# A nanobody against a nuclear transport factor 2 family protein

A tyrosine on one strand of the target, a nuclear transport factor 2 family protein from Actinomycetes, marks the place where hydrophobic side chains meet an acidic loop. The starting nanobody reaches it with its third binding loop, CDR3.

Target sequence: MSYADLIHRFIDAINDTDAVRRRATIEEILTPDCTYTDPEIAVEGHDALDRAFAALQQRIPPGFRFGLTAPVDAHHHQARFFWRFGDPEAGTPAATGSDVAVFADGRIRHLYAFFDAANS

Starting nanobody: QVQLQESGGGLVQPGGSLRLSCAASGFTFSIRNMYWVRQAPEKGLEWVSTIEVESGATYYKDSVKGRFTVSRDNAKNTLYLQMNSLKPEDAAQYYCAALEVRGFIITFYRGQGTQVTVSS

Predicted complex (target, then binder):
Amino acid sequence: MSYADLIHRFIDAINDTDAVRRRATIEEILTPDCTYTDPEIAVEGHDALDRAFAALQQRIPPGFRFGLTAPVDAHHHQARFFWRFGDPEAGTPAATGSDVAVFADGRIRHLYAFFDAANS
Amino acid sequence: QVQLQESGGGLVQPGGSLRLSCAASGFTFSIRNMYWVRQAPEKGLEWVSTIEVESGATYYKDSVKGRFTVSRDNAKNTLYLQMNSLKPEDAAQYYCAALEVRGFIITFYRGQGTQVTVSS
């Protein structure tokens, strides 16, 4: 599975409301010692990440999704990707941002997320 | 403190019309995308409509296109939903909403809602 495929699967997991399928994807694509860091949270491991996705799903308005906005830019054992969050049919997303991913053992090990300045 | 207060619901016959209003305070209304969502008894929240900031572009769930019109008045901090040709399937508690996204922390602001009932 390419690094780009891992990132696409990661976006699928964030959007996946089926808890069993989401957990299986997390375990397949992320290392057991994975971390995720953004401006508000930092979590480590499959359990904590799965709980964070579940909590996120409870807060998301119906029909809102994350989506990649450009091809994944990967080299060596890292990648950068750009995303939007919102109603796919809306012209303006609710949020945009970018992540850096670090890979180990054919899986995502670390994710560092940055959110673009929004109307605030 | 963000506050949203919906009004204008009521009982109408099939084919009838209602105009919902949503008074907003506690945030800069004019720079926020605004949403209408609804919830029928024992069902989850359903997205109905979005109005974008600045452009004024509007988006609708397929089942309401051509019958519902979302609009906003930034000078009055008020969001509107004109509902025409109402059907029994449109009966629900209607909420206006705003969204704040800070990484995995997503805050979905909505009011207490206003009830729309469609019956003969």

All structures and changes in binding are computed predictions, unconfirmed by measurement. Numbering runs sequentially along each chain rather than by an antibody scheme. Every swap is in the nanobody, and each mutant is built from and compared with the working design, the best so far.

## CDR3 and the hydrophobic pocket

L99→I + F104→N is predicted to be harmful. Binder L99 originally rests on target P61 and F64, while binder F104 occupies a pocket formed by target Y36, I41, A52, F53 and L56. The mutant cannot be placed reliably, but a small polar amide plausibly suits this oily pocket poorly.

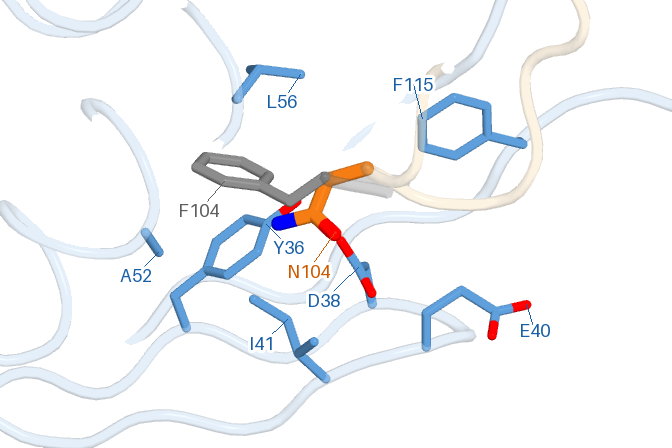
F104→N near target Y36, I41 and L56, with the old side chain gray, the new one orange and target residues blue. In every panel, a dashed line is a polar contact in that particular model; the text counts only contacts that most of the models share.

F104→Y + F108→R is predicted to destabilize the complex. It brings a hydroxyl to the pocket and a charge to the position that lay against target P61. Either could be costly, and the binding geometry is too uncertain to say which.

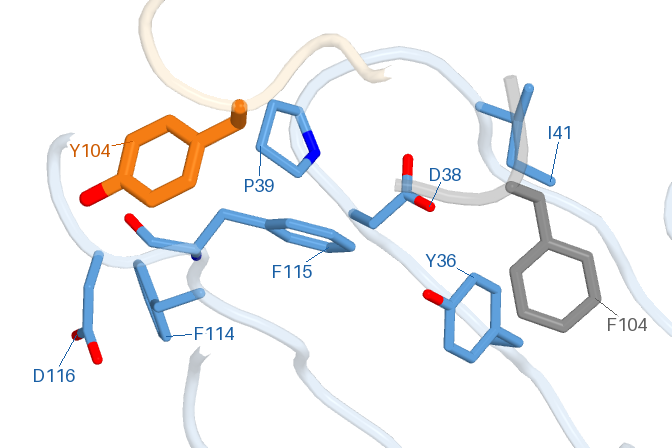
F104→Y, overlaid on the earlier pose, near target Y36, D38 and I41.

L99→V + F104→L is predicted to be strongly beneficial and becomes the working design. Binder L104 keeps a backbone hydrogen bond to target D38 and newly reaches I14 and F66, while binder V99 trades target P61 for A94. Branched leucine may fit the pocket better than a flat ring, although the two swaps share the credit.

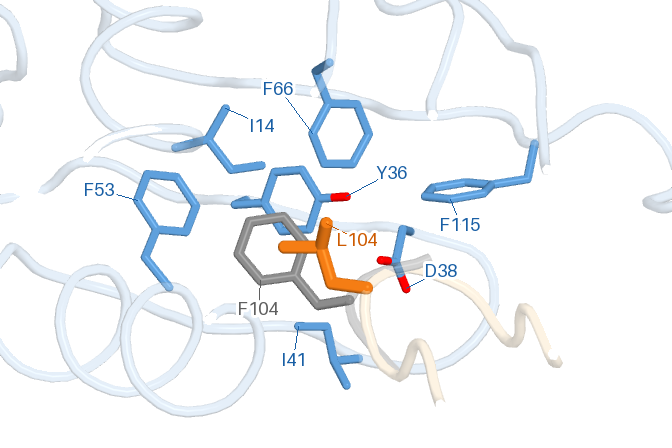
F104→L among target I14, Y36, F53 and F66.

## The loops around the pocket

Y35→N + Y59→D + G103→R is predicted to be very harmful. Beforehand, binder Y35 grazes target A94, binder Y59 covers target G91 and T92, and binder G103 skims the target's acidic D38–E40 loop. No dependable complex emerges, perhaps because two rings are lost or because arginine lacks room.

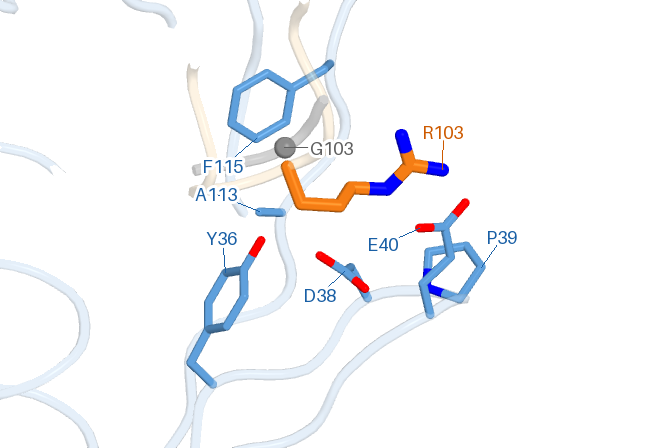
G103→R beside target D38, P39, E40 and F115.

E52→R + V53→L, in CDR2, is predicted to stabilize the complex greatly, and both swaps are carried forward. Binder R52 hydrogen-bonds to target T92 as glutamate did, and position 53 still makes no lasting contact. The gains appear in CDR1, where R32 and N33 bond to the backbone of target D116 and P93, respectively. This suggests an indirect effect on how the binder's loops sit.

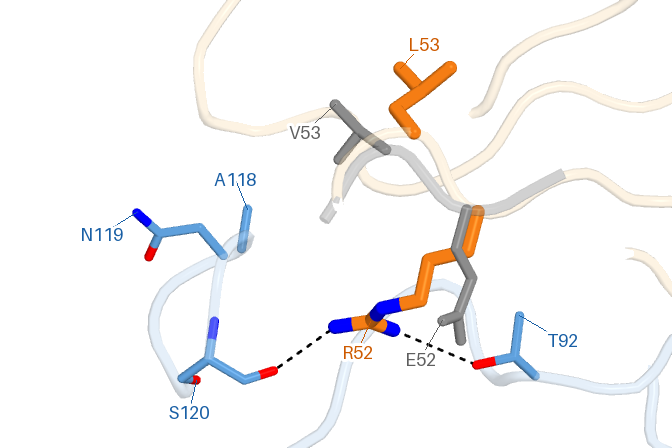
E52→R + V53→L with target T92, A118, N119 and S120.

For R102→I + I106→V, the prediction is strongly deleterious. Binder I102 still touches target E40 but cannot complement its charge. The shorter binder V106 keeps target L56 and F85 but loses I60, so both charge and reach may matter.

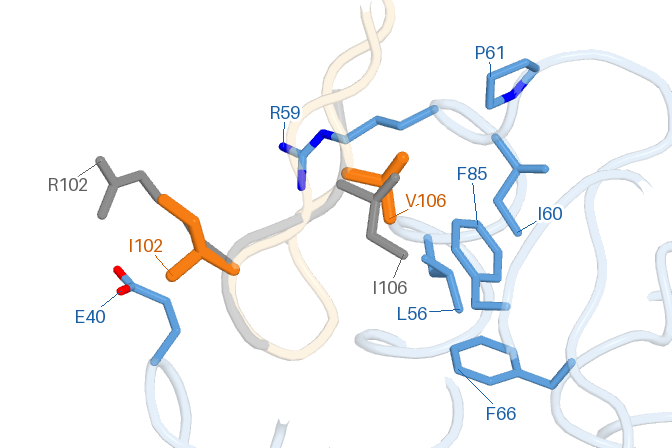
R102→I + I106→V with target E40, L56, I60 and F85.

R32→F + G103→V is predicted to destabilize the complex severely. Phenylalanine cannot reproduce the hydrogen bond from binder R32 to target D116, and valine may crowd the acidic loop. Both explanations are inferences, since the mutant has no trustworthy placement.

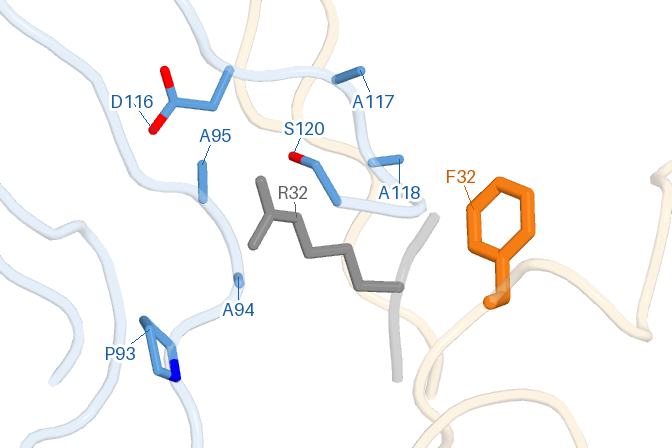
R32→F, overlaid on the earlier pose, near target A94, D116 and A118.

Y35→I + V101→I is predicted to be deleterious. Binder I101 adds target A94 to its contacts with A95 and F115, but binder position 35 lets go of target F64. Hydrogen bonds to the target backbone at A90, P93 and D116 also disappear, which may outweigh the added packing.

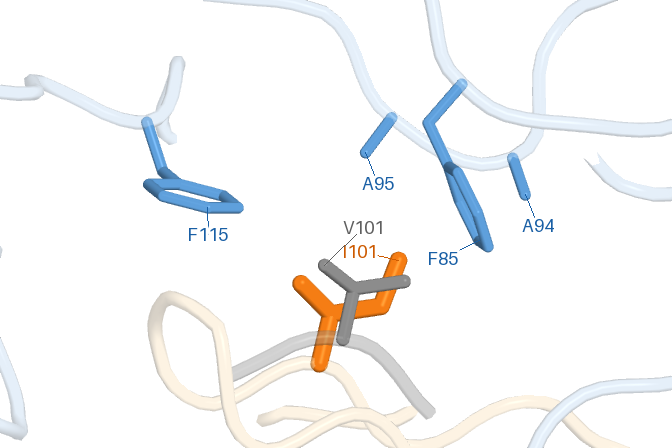
V101→I against target F85, A94, A95 and F115.

Y59→N + G103→P is predicted to be highly harmful. The ring that lay on target G91 and T92 is gone, and proline restricts the CDR3 backbone just before its pocket residue. The modelled arrangement is too uncertain to separate these possible causes.

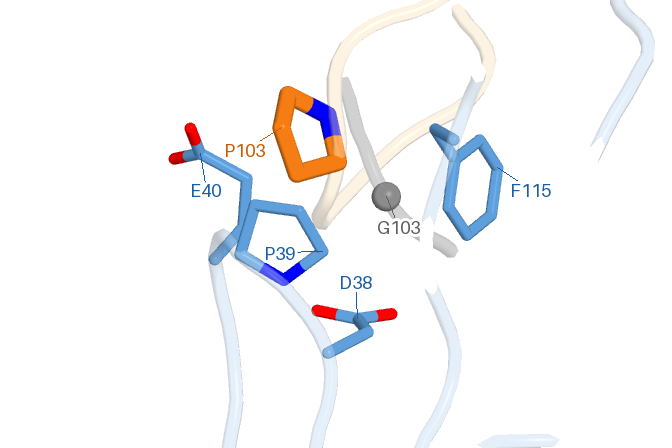
G103→P, overlaid on the earlier pose, beside target D38, P39 and E40.

## The pocket walls and acidic rim

A large destabilization is predicted for V99→F + I106→W. Binder F99 exchanges target A94 for P61. Binder W106 gains target F66 and a backbone hydrogen bond to R59, but binder L104 loses its own contact with that phenylalanine. The larger side chain appears to compete with its neighbour for space.

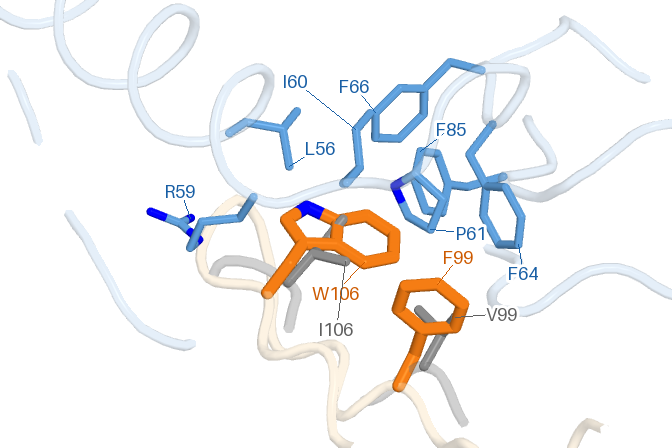
V99→F + I106→W among target I60, P61, F64, F66 and F85.

Y35→E + R102→W is predicted to be strongly deleterious. Binder E35 only brushes target F64, where tyrosine packed, and binder W102 meets target E40 without a positive charge. Binder L104 again loses target F66, suggesting that changes at the rim can disturb the pocket.

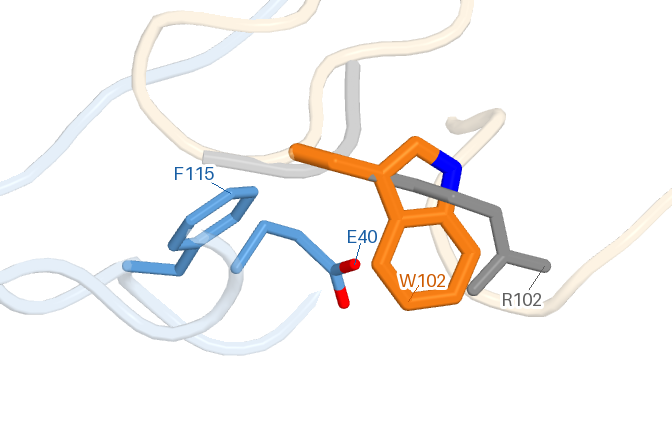
R102→W beside target E40 and F115.

S30→R + L104→V + I106→L is predicted to be very harmful. Binder R30 makes only glancing contact with target E40, and binder L106 retains isoleucine's partners while adding target R59. Binder V104 falls short of target F66, so an underfilled pocket is a plausible cause, though it is not isolated.

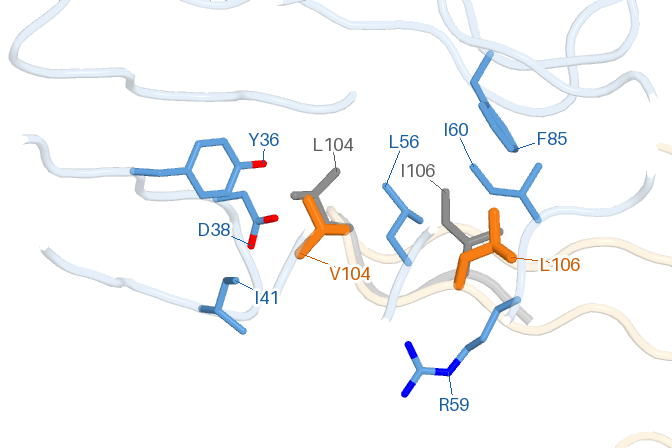
L104→V + I106→L with target Y36, I41, L56 and I60.

## CDR1, the target's tail and the flank of CDR3

R32→M + G103→M is predicted to destabilize the complex greatly. Methionine lacks the donor groups with which binder R32 reached target D116, and at binder position 103 it adds bulk beside the acidic loop. No reliable structure shows which matters more.

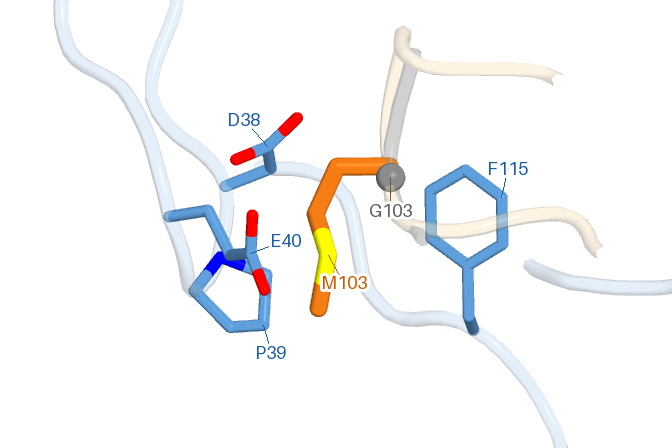
G103→M beside target D38, P39, E40 and F115.

S30→N + E54→S + F108→Y is predicted to be helpful, and all three swaps join the working design. Binder N30 lightly touches target A118, while binder S54 and Y108 keep the existing contacts with target N119 and P61, respectively. Binder R32 gains target A94, but hydrogen bonds to target D116 and T92 are lost. The contacts do not clearly explain the improvement.

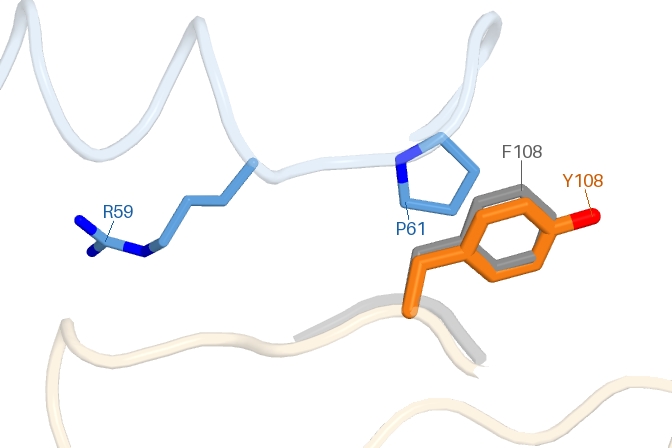
F108→Y beside target R59 and P61.

With N33→Q + Y59→R, the predicted effect is very harmful. The longer binder Q33 bonds to the backbone of target T92 instead of P93, and binder R59 scarcely reaches the loop that tyrosine covered. Binder R32 also loses target A94, A95 and T96, and new hydrogen bonds elsewhere apparently fail to compensate.

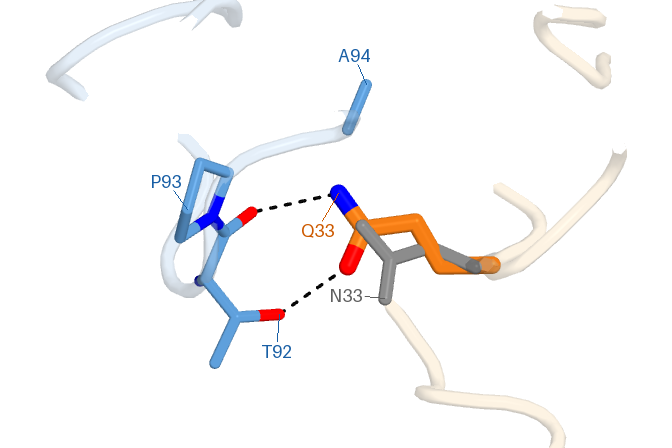
N33→Q with target T92, P93 and A94.

R32→Y + G103→D is predicted to be highly deleterious. It removes an arginine that lies along target A94, A95 and A118 and hydrogen-bonds to T96. Aspartate may also be repelled by target D38 and E40, although the mutant's position remains unresolved.

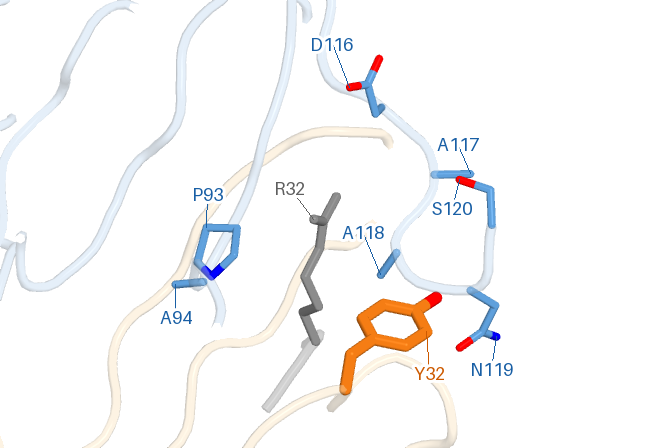
R32→Y near target P93, A94, D116 and A118.

R32→P + I105→L + Y108→F is predicted to destabilize the complex. Binder L105 keeps target E40 and I41, and binder F108 keeps target P61 while adding a backbone hydrogen bond with R59. Binder P32 retains only target A94, the most visible loss, though not a proven cause.

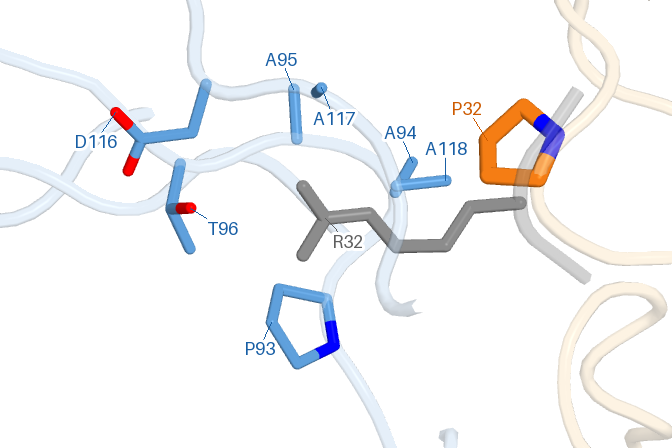
R32→P with target A94, A95, T96 and A118.

R32→T + I106→R is predicted to be severely harmful. Threonine is probably too short to cover arginine's contacts, and binder R106 brings a charge to where isoleucine met hydrophobic target L56, I60 and F85. No credible bound structure is available to check either idea.

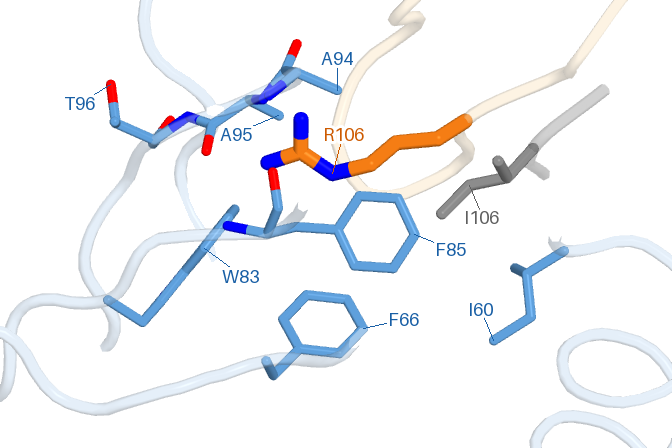
I106→R, overlaid on the earlier pose, near target I60, F66, W83 and F85.

## The whole interface

The best design carries S30→N + E52→R + V53→L + E54→S + L99→V + F104→L + F108→Y. It is predicted to form a far more favorable complex than the starting nanobody, and its interface is modelled with confidence.

Final nanobody: QVQLQESGGGLVQPGGSLRLSCAASGFTFNIRNMYWVRQAPEKGLEWVSTIRLSSGATYYKDSVKGRFTVSRDNAKNTLYLQMNSLKPEDAAQYYCAAVEVRGLIITYYRGQGTQVTVSS

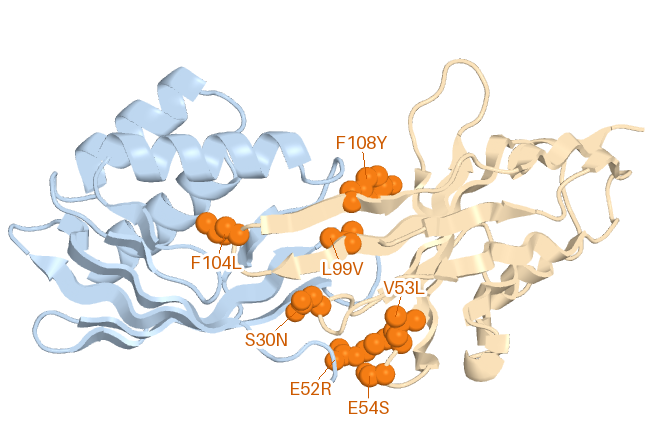
The final complex, with the target pale blue, the binder pale orange and side chains that differ from the start as orange spheres.

The predictions favor a CDR3 with medium-sized aliphatic side chains. Binder L104 reaches target I14, Y36, I41, F53 and F66 while its backbone bonds to target D38 and R59. Binder I106 covers target L56, I60 and F85, and valines at binder positions 99 and 101 meet the surface around target A94. At the acidic loop, the favored binder residues are glycine at 103 and arginine at 102, which forms a salt bridge with target E40.

Around this core, the predictions favor binder tyrosines at 35, 59 and 108 for packing. Binder R32, N33 and R52 supply hydrogen bonds to target T96, the P93 backbone and the tail backbone, respectively.

Disfavored mutants include those with polar or undersized residues at binder position 104, bulky or charged ones at 106, any tested replacement of G103 or R32, or loss of the rings at 35 and 59. Because every mutant combines swaps, these preferences are inferred patterns rather than isolated effects.